The target is a bacterial B3/B4 tRNA-binding domain-containing protein.

Target sequence: MRKQLKIDEEMKRLWPAVRVGCFQYKVKVYKKNEDMWAYLKKDIFKKTKDAIFDYGINDIPNIKESRMAYKAFGKEPSRYRVSSEALIRRIGQGKGLYEVNTVVDTNNLISIVSGFSAGSYDAEKIEDILVFRVGREGETYEGIGKDEINIAYLPVLADGRGAVGSSTSDSKRAMITEDTREVLTLIYSFSDNQALEEAMKYGKEYLEKYAGAQEIECWIAK

Starting minibinder sequence: DEYIEEVKRKARGMSHEERKRYLREQQEKMEEEDRRGRGLSERKLRQARNLSDDVLTLLEEYEDDEGLEYALEYFEEVYRVYQ

Modelled complex:
Amino acid sequence: MRKQLKIDEEMKRLWPAVRVGCFQYKVKVYKKNEDMWAYLKKDIFKKTKDAIFDYGINDIPNIKESRMAYKAFGKEPSRYRVSSEALIRRIGQGKGLYEVNTVVDTNNLISIVSGFSAGSYDAEKIEDILVFRVGREGETYEGIGKDEINIAYLPVLADGRGAVGSSTSDSKRAMITEDTREVLTLIYSFSDNQALEEAMKYGKEYLEKYAGAQEIECWIAK
Amino acid sequence: DEYIEEVKRKARGMSHEERKRYLREQQEKMEEEDRRGRGLSERKLRQARNLSDDVLTLLEEYEDDEGLEYALEYFEEVYRVYQ
Repeated sequence: MRKQLKIDEEMKRLWPAVRVGCFQYKVKVYKKNEDMWAYLKKDIFKKTKDAIFDYGINDIPNIKESRMAYKAFGKEPSRYRVSSEALIRRIGQGKGLYEVNTVVDTNNLISIVSGFSAGSYDAEKIEDILVFRVGREGETYEGIGKDEINIAYLPVLADGRGAVGSSTSDSKRAMITEDTREVLTLIYSFSDNQALEEAMKYGKEYLEKYAGAQEIECWIAK
Repeated sequence: DEYIEEVKRKARGMSHEERKRYLREQQEKMEEEDRRGRGLSERKLRQARNLSDDVLTLLEEYEDDEGLEYALEYFEEVYRVYQ
């Protein structure tokens, strides 16, 4: 069943431009897509280093707007990095990207190419009604590879059981595994609609080509 | 780079109040040296200034060692822009 994602009214008041690009699709998860990694190494790492040189990381389009939105929510983006920024800093340091699986790797490709934070979630591990909202004071969740993450004042995705992920880092609850068969991939946008629409166009192509996404549904939550 | 490692070593040994003053002074020296030399483009100078502000914001808002390490990372980026 297609997920229903709503953006919280307080979040819209603080940042009216907020949008979430949504993909829901069926998939088989593999360890690696060699064609994607060849593309990344041949073209994308160079483009990323050029963008760092041309703009500076903090001013790369879409990262800049996300950082401004974090400040409006009450979170310091230099300390609690937008996940796209964190990935781009790794590339600039010569460390490349982590190889995780075909879904997560494609998620990270979308994120570094677009400058938007993106998250991918096992659709069978989250409820059908989701809200994108500002994290509450004192709110935490168990992170992937970490015990506890402070998500207060971050932009977070939540269902009826609580927060699932954020534009900085995701929780362990809905992480993608090799048993995952249906995925919700989100692009968290604090920029104009055109920037998100462009990212959704090539994001869909990447998901189809490199993640093996099938029966993909695309929409923008407002 | 010997300069960056020396700055990091000194800052780690300072009190919180001293760290902000020290790193501000280092950033001001880099900007002044740039004015005397070739000079960065307006775009690059803006980049350096924005990163310099991040350094000081982190030191103002966070007194712990992790905050310092983020600030030092941004300080190194300031230095690289001037190189």

Nothing here is measured in a lab: all structures and outcomes are computed predictions.

The first variant combines D54I in the binder's helix 3 with E66S and E73K in helix 4. Predicted affinity drops below that of the parent sequence, meaning the best design so far. The original D54, E66 and E73 form salt bridges with target R67, R79 and R81, respectively. The variant has no reliable pose. Removing acids that face arginines is a plausible cause, though the edits cannot be judged separately.

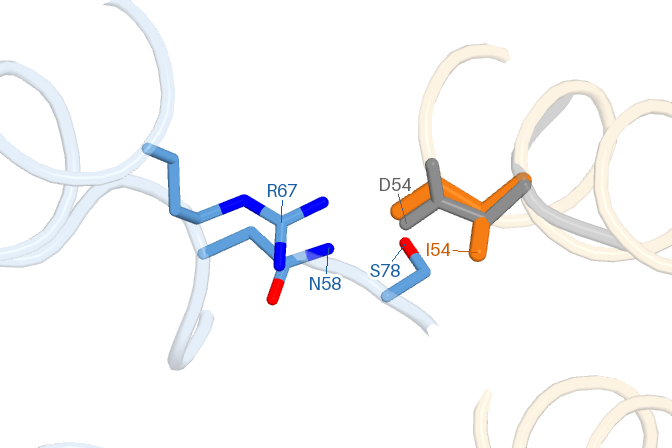
D54I overlaid on the parent pose near target N58, R67 and S78, with the old side chain gray, the new one orange and target residues blue. Dashes in these pictures mark polar contacts in a single prediction; only those that persist from model to model count as bonds in the text.

The variant with D54Q, L58Q and E73D is predicted to bind less strongly than the parent sequence, and its placement is uncertain. Glutamine removes the charge that binder D54 offers target R67. It also puts a polar group where binder L58, in helix 3, rests against target S78 and R79. Aspartate keeps the charge at 73 but shortens its reach. Any of these could contribute.

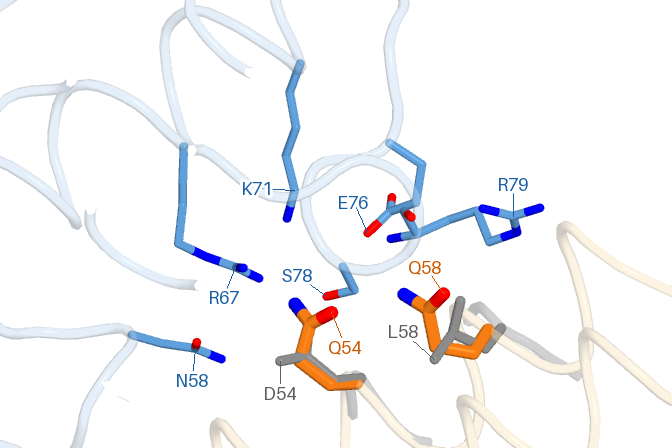
D54Q and L58Q overlaid on the parent pose, with target N58, R67, K71, E76, S78 and R79.

When R43K, D54S and L58N enter helix 3 together, predicted binding declines. In the parent sequence, R43 hydrogen-bonds to the backbone of the target's D54, while the binder's own D54 hydrogen-bonds to target N58 and S78. No dependable pose emerges, so the individual effects are unknown, but the acid at 54 and the hydrophobic side chain at 58 are again both gone.

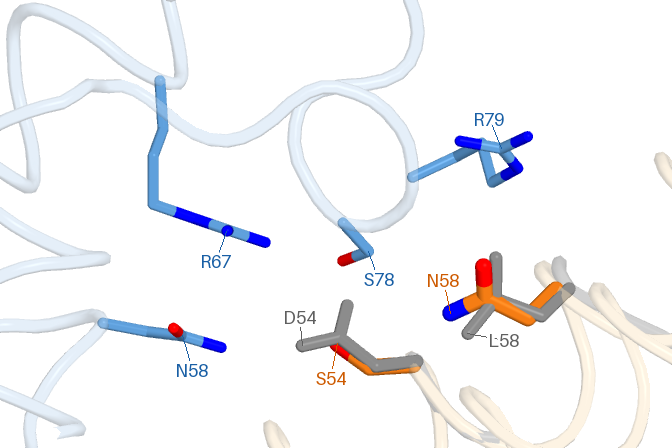
D54S and L58N overlaid on the parent pose, with target N58, R67, S78 and R79.

On this prediction, D54E, L58R and Y74L together would make binding weaker. The model cannot place the variant with confidence. Glutamate retains the charge at 54, but arginine at 58 could repel target R79. In helix 4, leucine cannot make the hydrogen bonds that binder Y74 forms with target R81 and the S78 backbone. The combination does not show whether glutamate alone is tolerated.

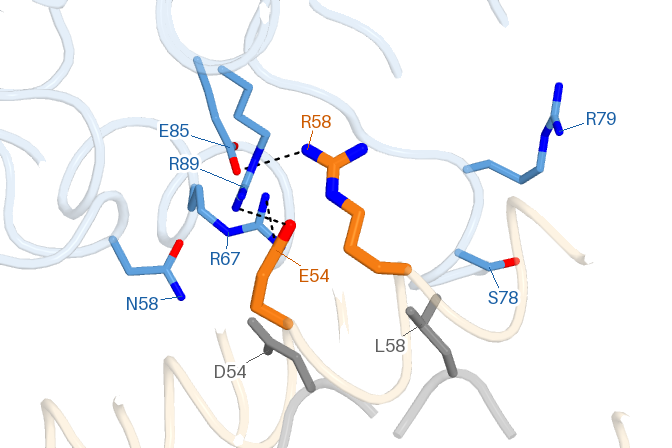
D54E and L58R with target N58, R67, S78, R79, E85 and R89.

For E66K alone, predicted affinity goes down. Binder E66 lies against target R79 and forms a salt bridge with it, whereas the lysine variant has no trustworthy pose. The likely explanation is that the charge reversal turns an attraction into a repulsion.

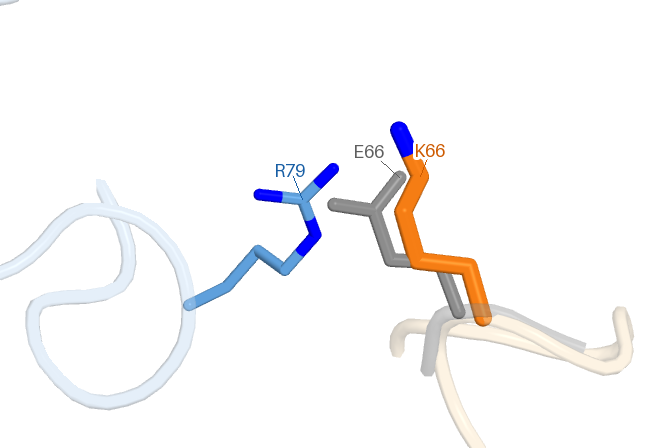
E66K overlaid on the parent pose beside target R79.

The Y74W variant is expected to bind more weakly than the parent sequence. Besides making hydrogen bonds, binder Y74 sits against target S78 and R89. With tryptophan, the binding pose becomes uncertain. The larger ring lacks tyrosine's hydroxyl, which suggests that being aromatic is not enough here.

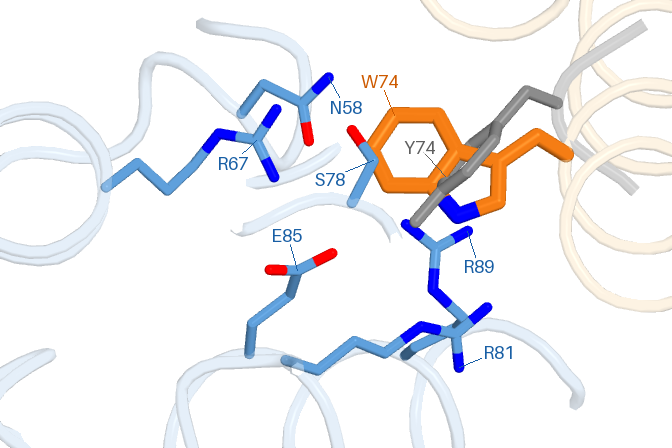
Y74W with target N58, R67, S78, R81, E85 and R89.

With Q47N in helix 3, predicted binding improves greatly. The shorter amide still touches target G56 but gives up the hydrogen bond to the Y55 backbone. Elsewhere, binder D64 gains a salt bridge with target R79, while hydrogen bonds from binder K44 to the target F53 backbone and from binder D54 to target S78 disappear. The local contacts do not explain the gain, which may reflect a shift in how the binder sits. Q47N joins the parent sequence.

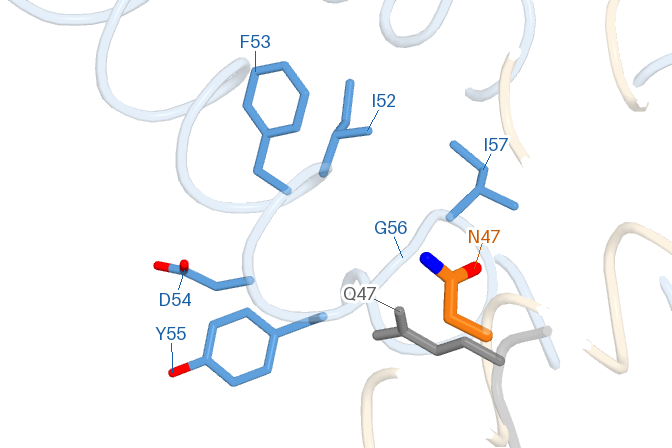
Q47N with target I52, F53, D54, Y55, G56 and I57.

K44R, also in helix 3, would make about no difference to predicted binding. Lysine only grazes target F53, whereas arginine lies against it and hydrogen-bonds to its backbone. Binder E77 also comes to rest on target R89. These added contacts bring no clear benefit, and the parent sequence keeps K44.

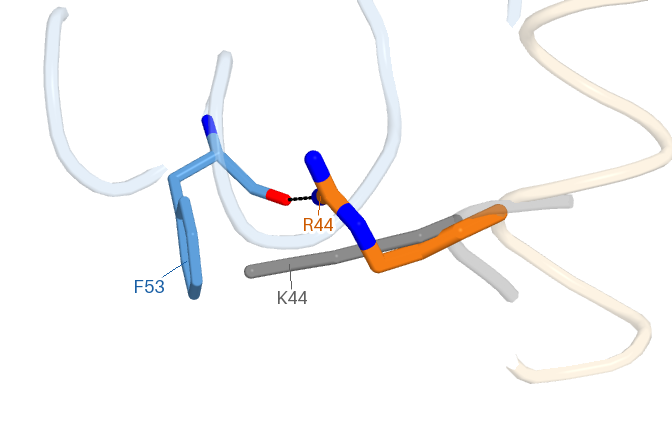
K44R beside target F53.

Predicted affinity falls sharply with Y62A. Binder Y62, in the loop between helices 3 and 4, lies against target R79, and the alanine variant has no reliable pose. An aromatic ring offers a broad surface to an arginine side chain, which a methyl group probably cannot replace.

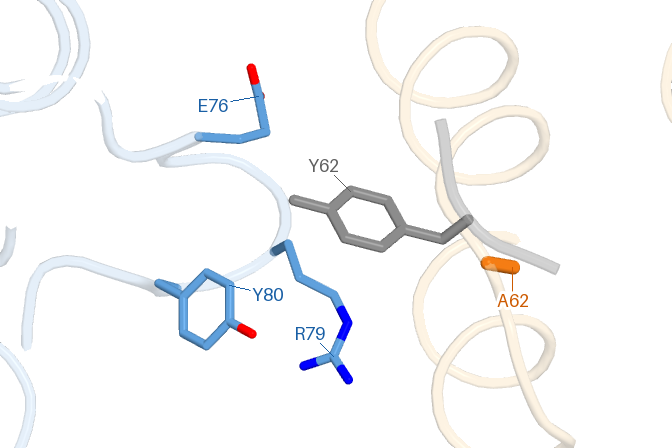
Y62A overlaid on the parent pose, with target E76, R79 and Y80.

The K10R variant is predicted to bind about as strongly as the parent sequence. Neither side chain at this helix 1 position makes lasting contact with the target, and the charge is unchanged. The edit is not kept.

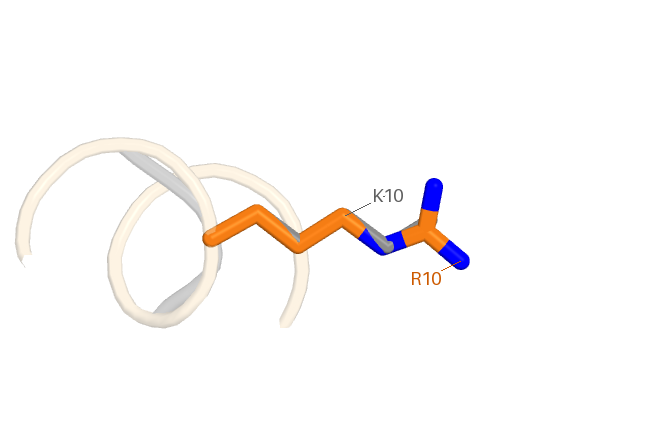
K10R, with no target residue close enough to be drawn.

When G67A is introduced into helix 4, predicted binding improves. Both glycine and alanine only brush target R79, but binder Y62 now also rests on target E76. Alanine favors a helix more than glycine does, so it may steady this end of helix 4 and the adjoining loop while adding little bulk. G67A is carried forward.

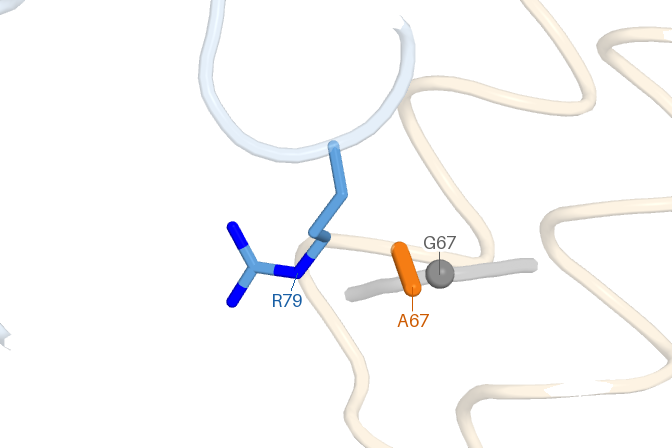
G67A beside target R79.

H16N, K44R and N47Q together would make binding stronger, according to the prediction. Position 16, in helix 2, has no stable target contact before or after. R44 makes fuller contact with target F53 than lysine does. The restored Q47 hydrogen-bonds to the F53 backbone and lies against target Y55 and G56, which asparagine only skims. Binder R43 also gains a hydrogen bond to the F53 backbone, E66 a salt bridge with target K146, and E73 a contact with target R89.

All three edits enter the parent sequence, and none can take the credit alone. Earlier, K44R by itself was neutral and asparagine beat glutamine at 47, so the preference at these positions may depend on the surrounding sequence.

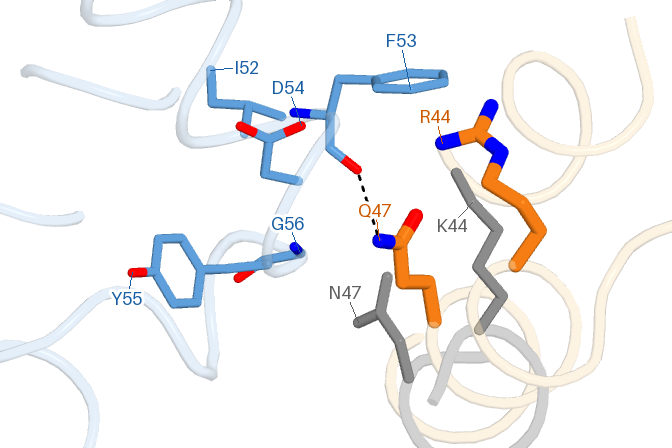
N47Q and K44R with target I52, F53, D54, Y55 and G56.

With A67M, predicted affinity is far lower. Methionine, like alanine, makes only glancing contact with target R79, and binder E73 loses its contact with target R89. These small changes do not account for the size of the drop. Both residues suit a helix, so methionine's bulk may be disturbing how helix 4 sits.

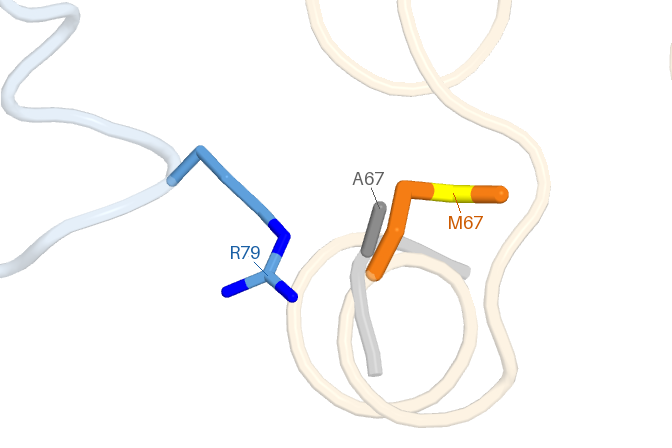
A67M beside target R79.

The K29E variant is expected to bind about as well as the parent sequence. Position 29, in helix 2, has no persistent target contact with either residue, which probably explains why this charge reversal is tolerated. K29 stays.

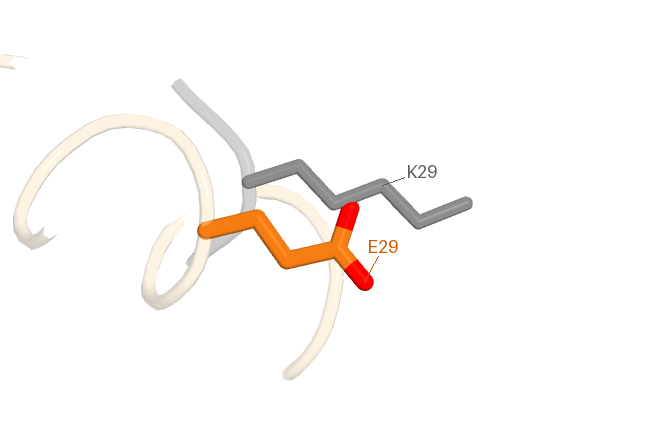
K29E, with no target residue near enough to be drawn.

When D54Y is introduced into the parent sequence, predicted binding declines steeply. Binder D54 hydrogen-bonds to target N58, forms a salt bridge with R67 and touches S78, although it also lies near the like-charged E76. The tyrosine variant cannot be placed with confidence. This single edit suggests that the small acid's polar contacts outweigh any repulsion from E76, and a bulky ring may also fit poorly.

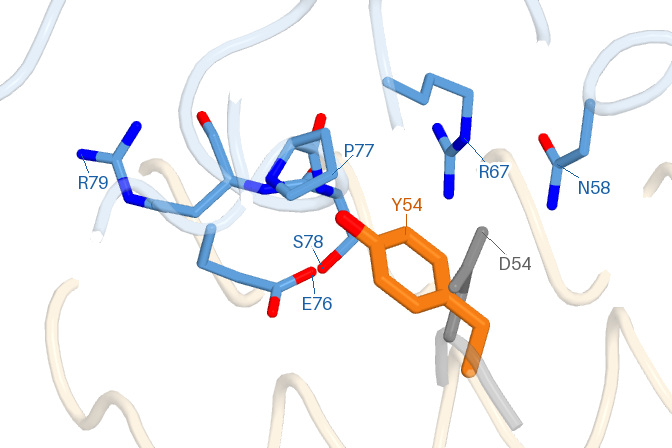
D54Y overlaid on the parent pose, with target N58, R67, E76, P77, S78 and R79.

On this prediction, Y74H would weaken binding. Histidine keeps the hydrogen bond to target R81 and the contact with R89. It loses tyrosine's hydrogen bond to the S78 backbone and its packing against S78 and R81. Taken with the tryptophan variant, this suggests that the site depends on tyrosine's particular length and hydroxyl. The parent sequence keeps Y74.

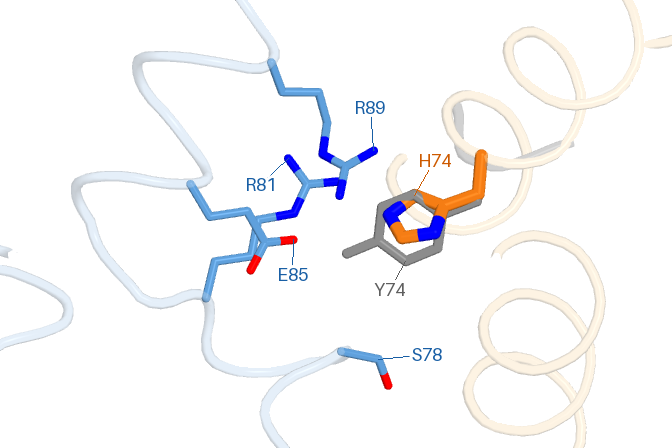
Y74H with target S78, R81, E85 and R89.

The best design overall is the variant that introduces H16N, K44R and N47Q on top of G67A. Because position 47 returns to glutamine, it differs from the start only by H16N, K44R and G67A. It is predicted to bind far better than the starting design, with a confidently modelled interface.

Final sequence: DEYIEEVKRKARGMSNEERKRYLREQQEKMEEEDRRGRGLSERRLRQARNLSDDVLTLLEEYEDDEALEYALEYFEEVYRVYQ

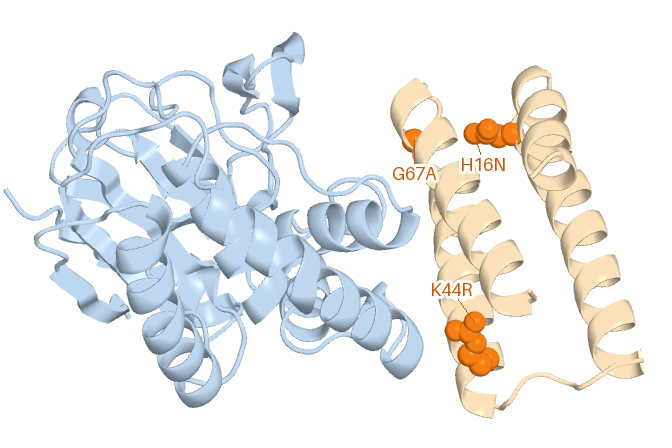
The final complex, with the target pale blue, the binder pale orange and side chains that differ from the start shown as orange spheres.

The predictions favor a binder that meets this target's arginines with acids and tyrosines, presented by helices 3 and 4 and the loop between them. Single edits give the clearest support for aspartate at binder position 54, facing target N58 and R67; tyrosine at 62 and glutamate at 66, against R79; and tyrosine at 74, among S78, R81 and R89. Position 67 does best with a small, helix-forming alanine.

Binder L58, D64 and Y70 also meet target R79, while E73 pairs with R81 and E77 with R89, though none of these is tested alone. Along target residues 53 to 56, the predictions favor long polar side chains, with R43 and Q47 bonding to the backbone and R44 resting on F53. The best choice at 44 and 47 appears to depend on context.

The predictions argue against a bulky neutral residue at binder position 54, trimming the ring from 62, a positive charge at 66, a long side chain at 67, and other rings at 74. The edits tried at 10 and 29, away from the interface, make little predicted difference.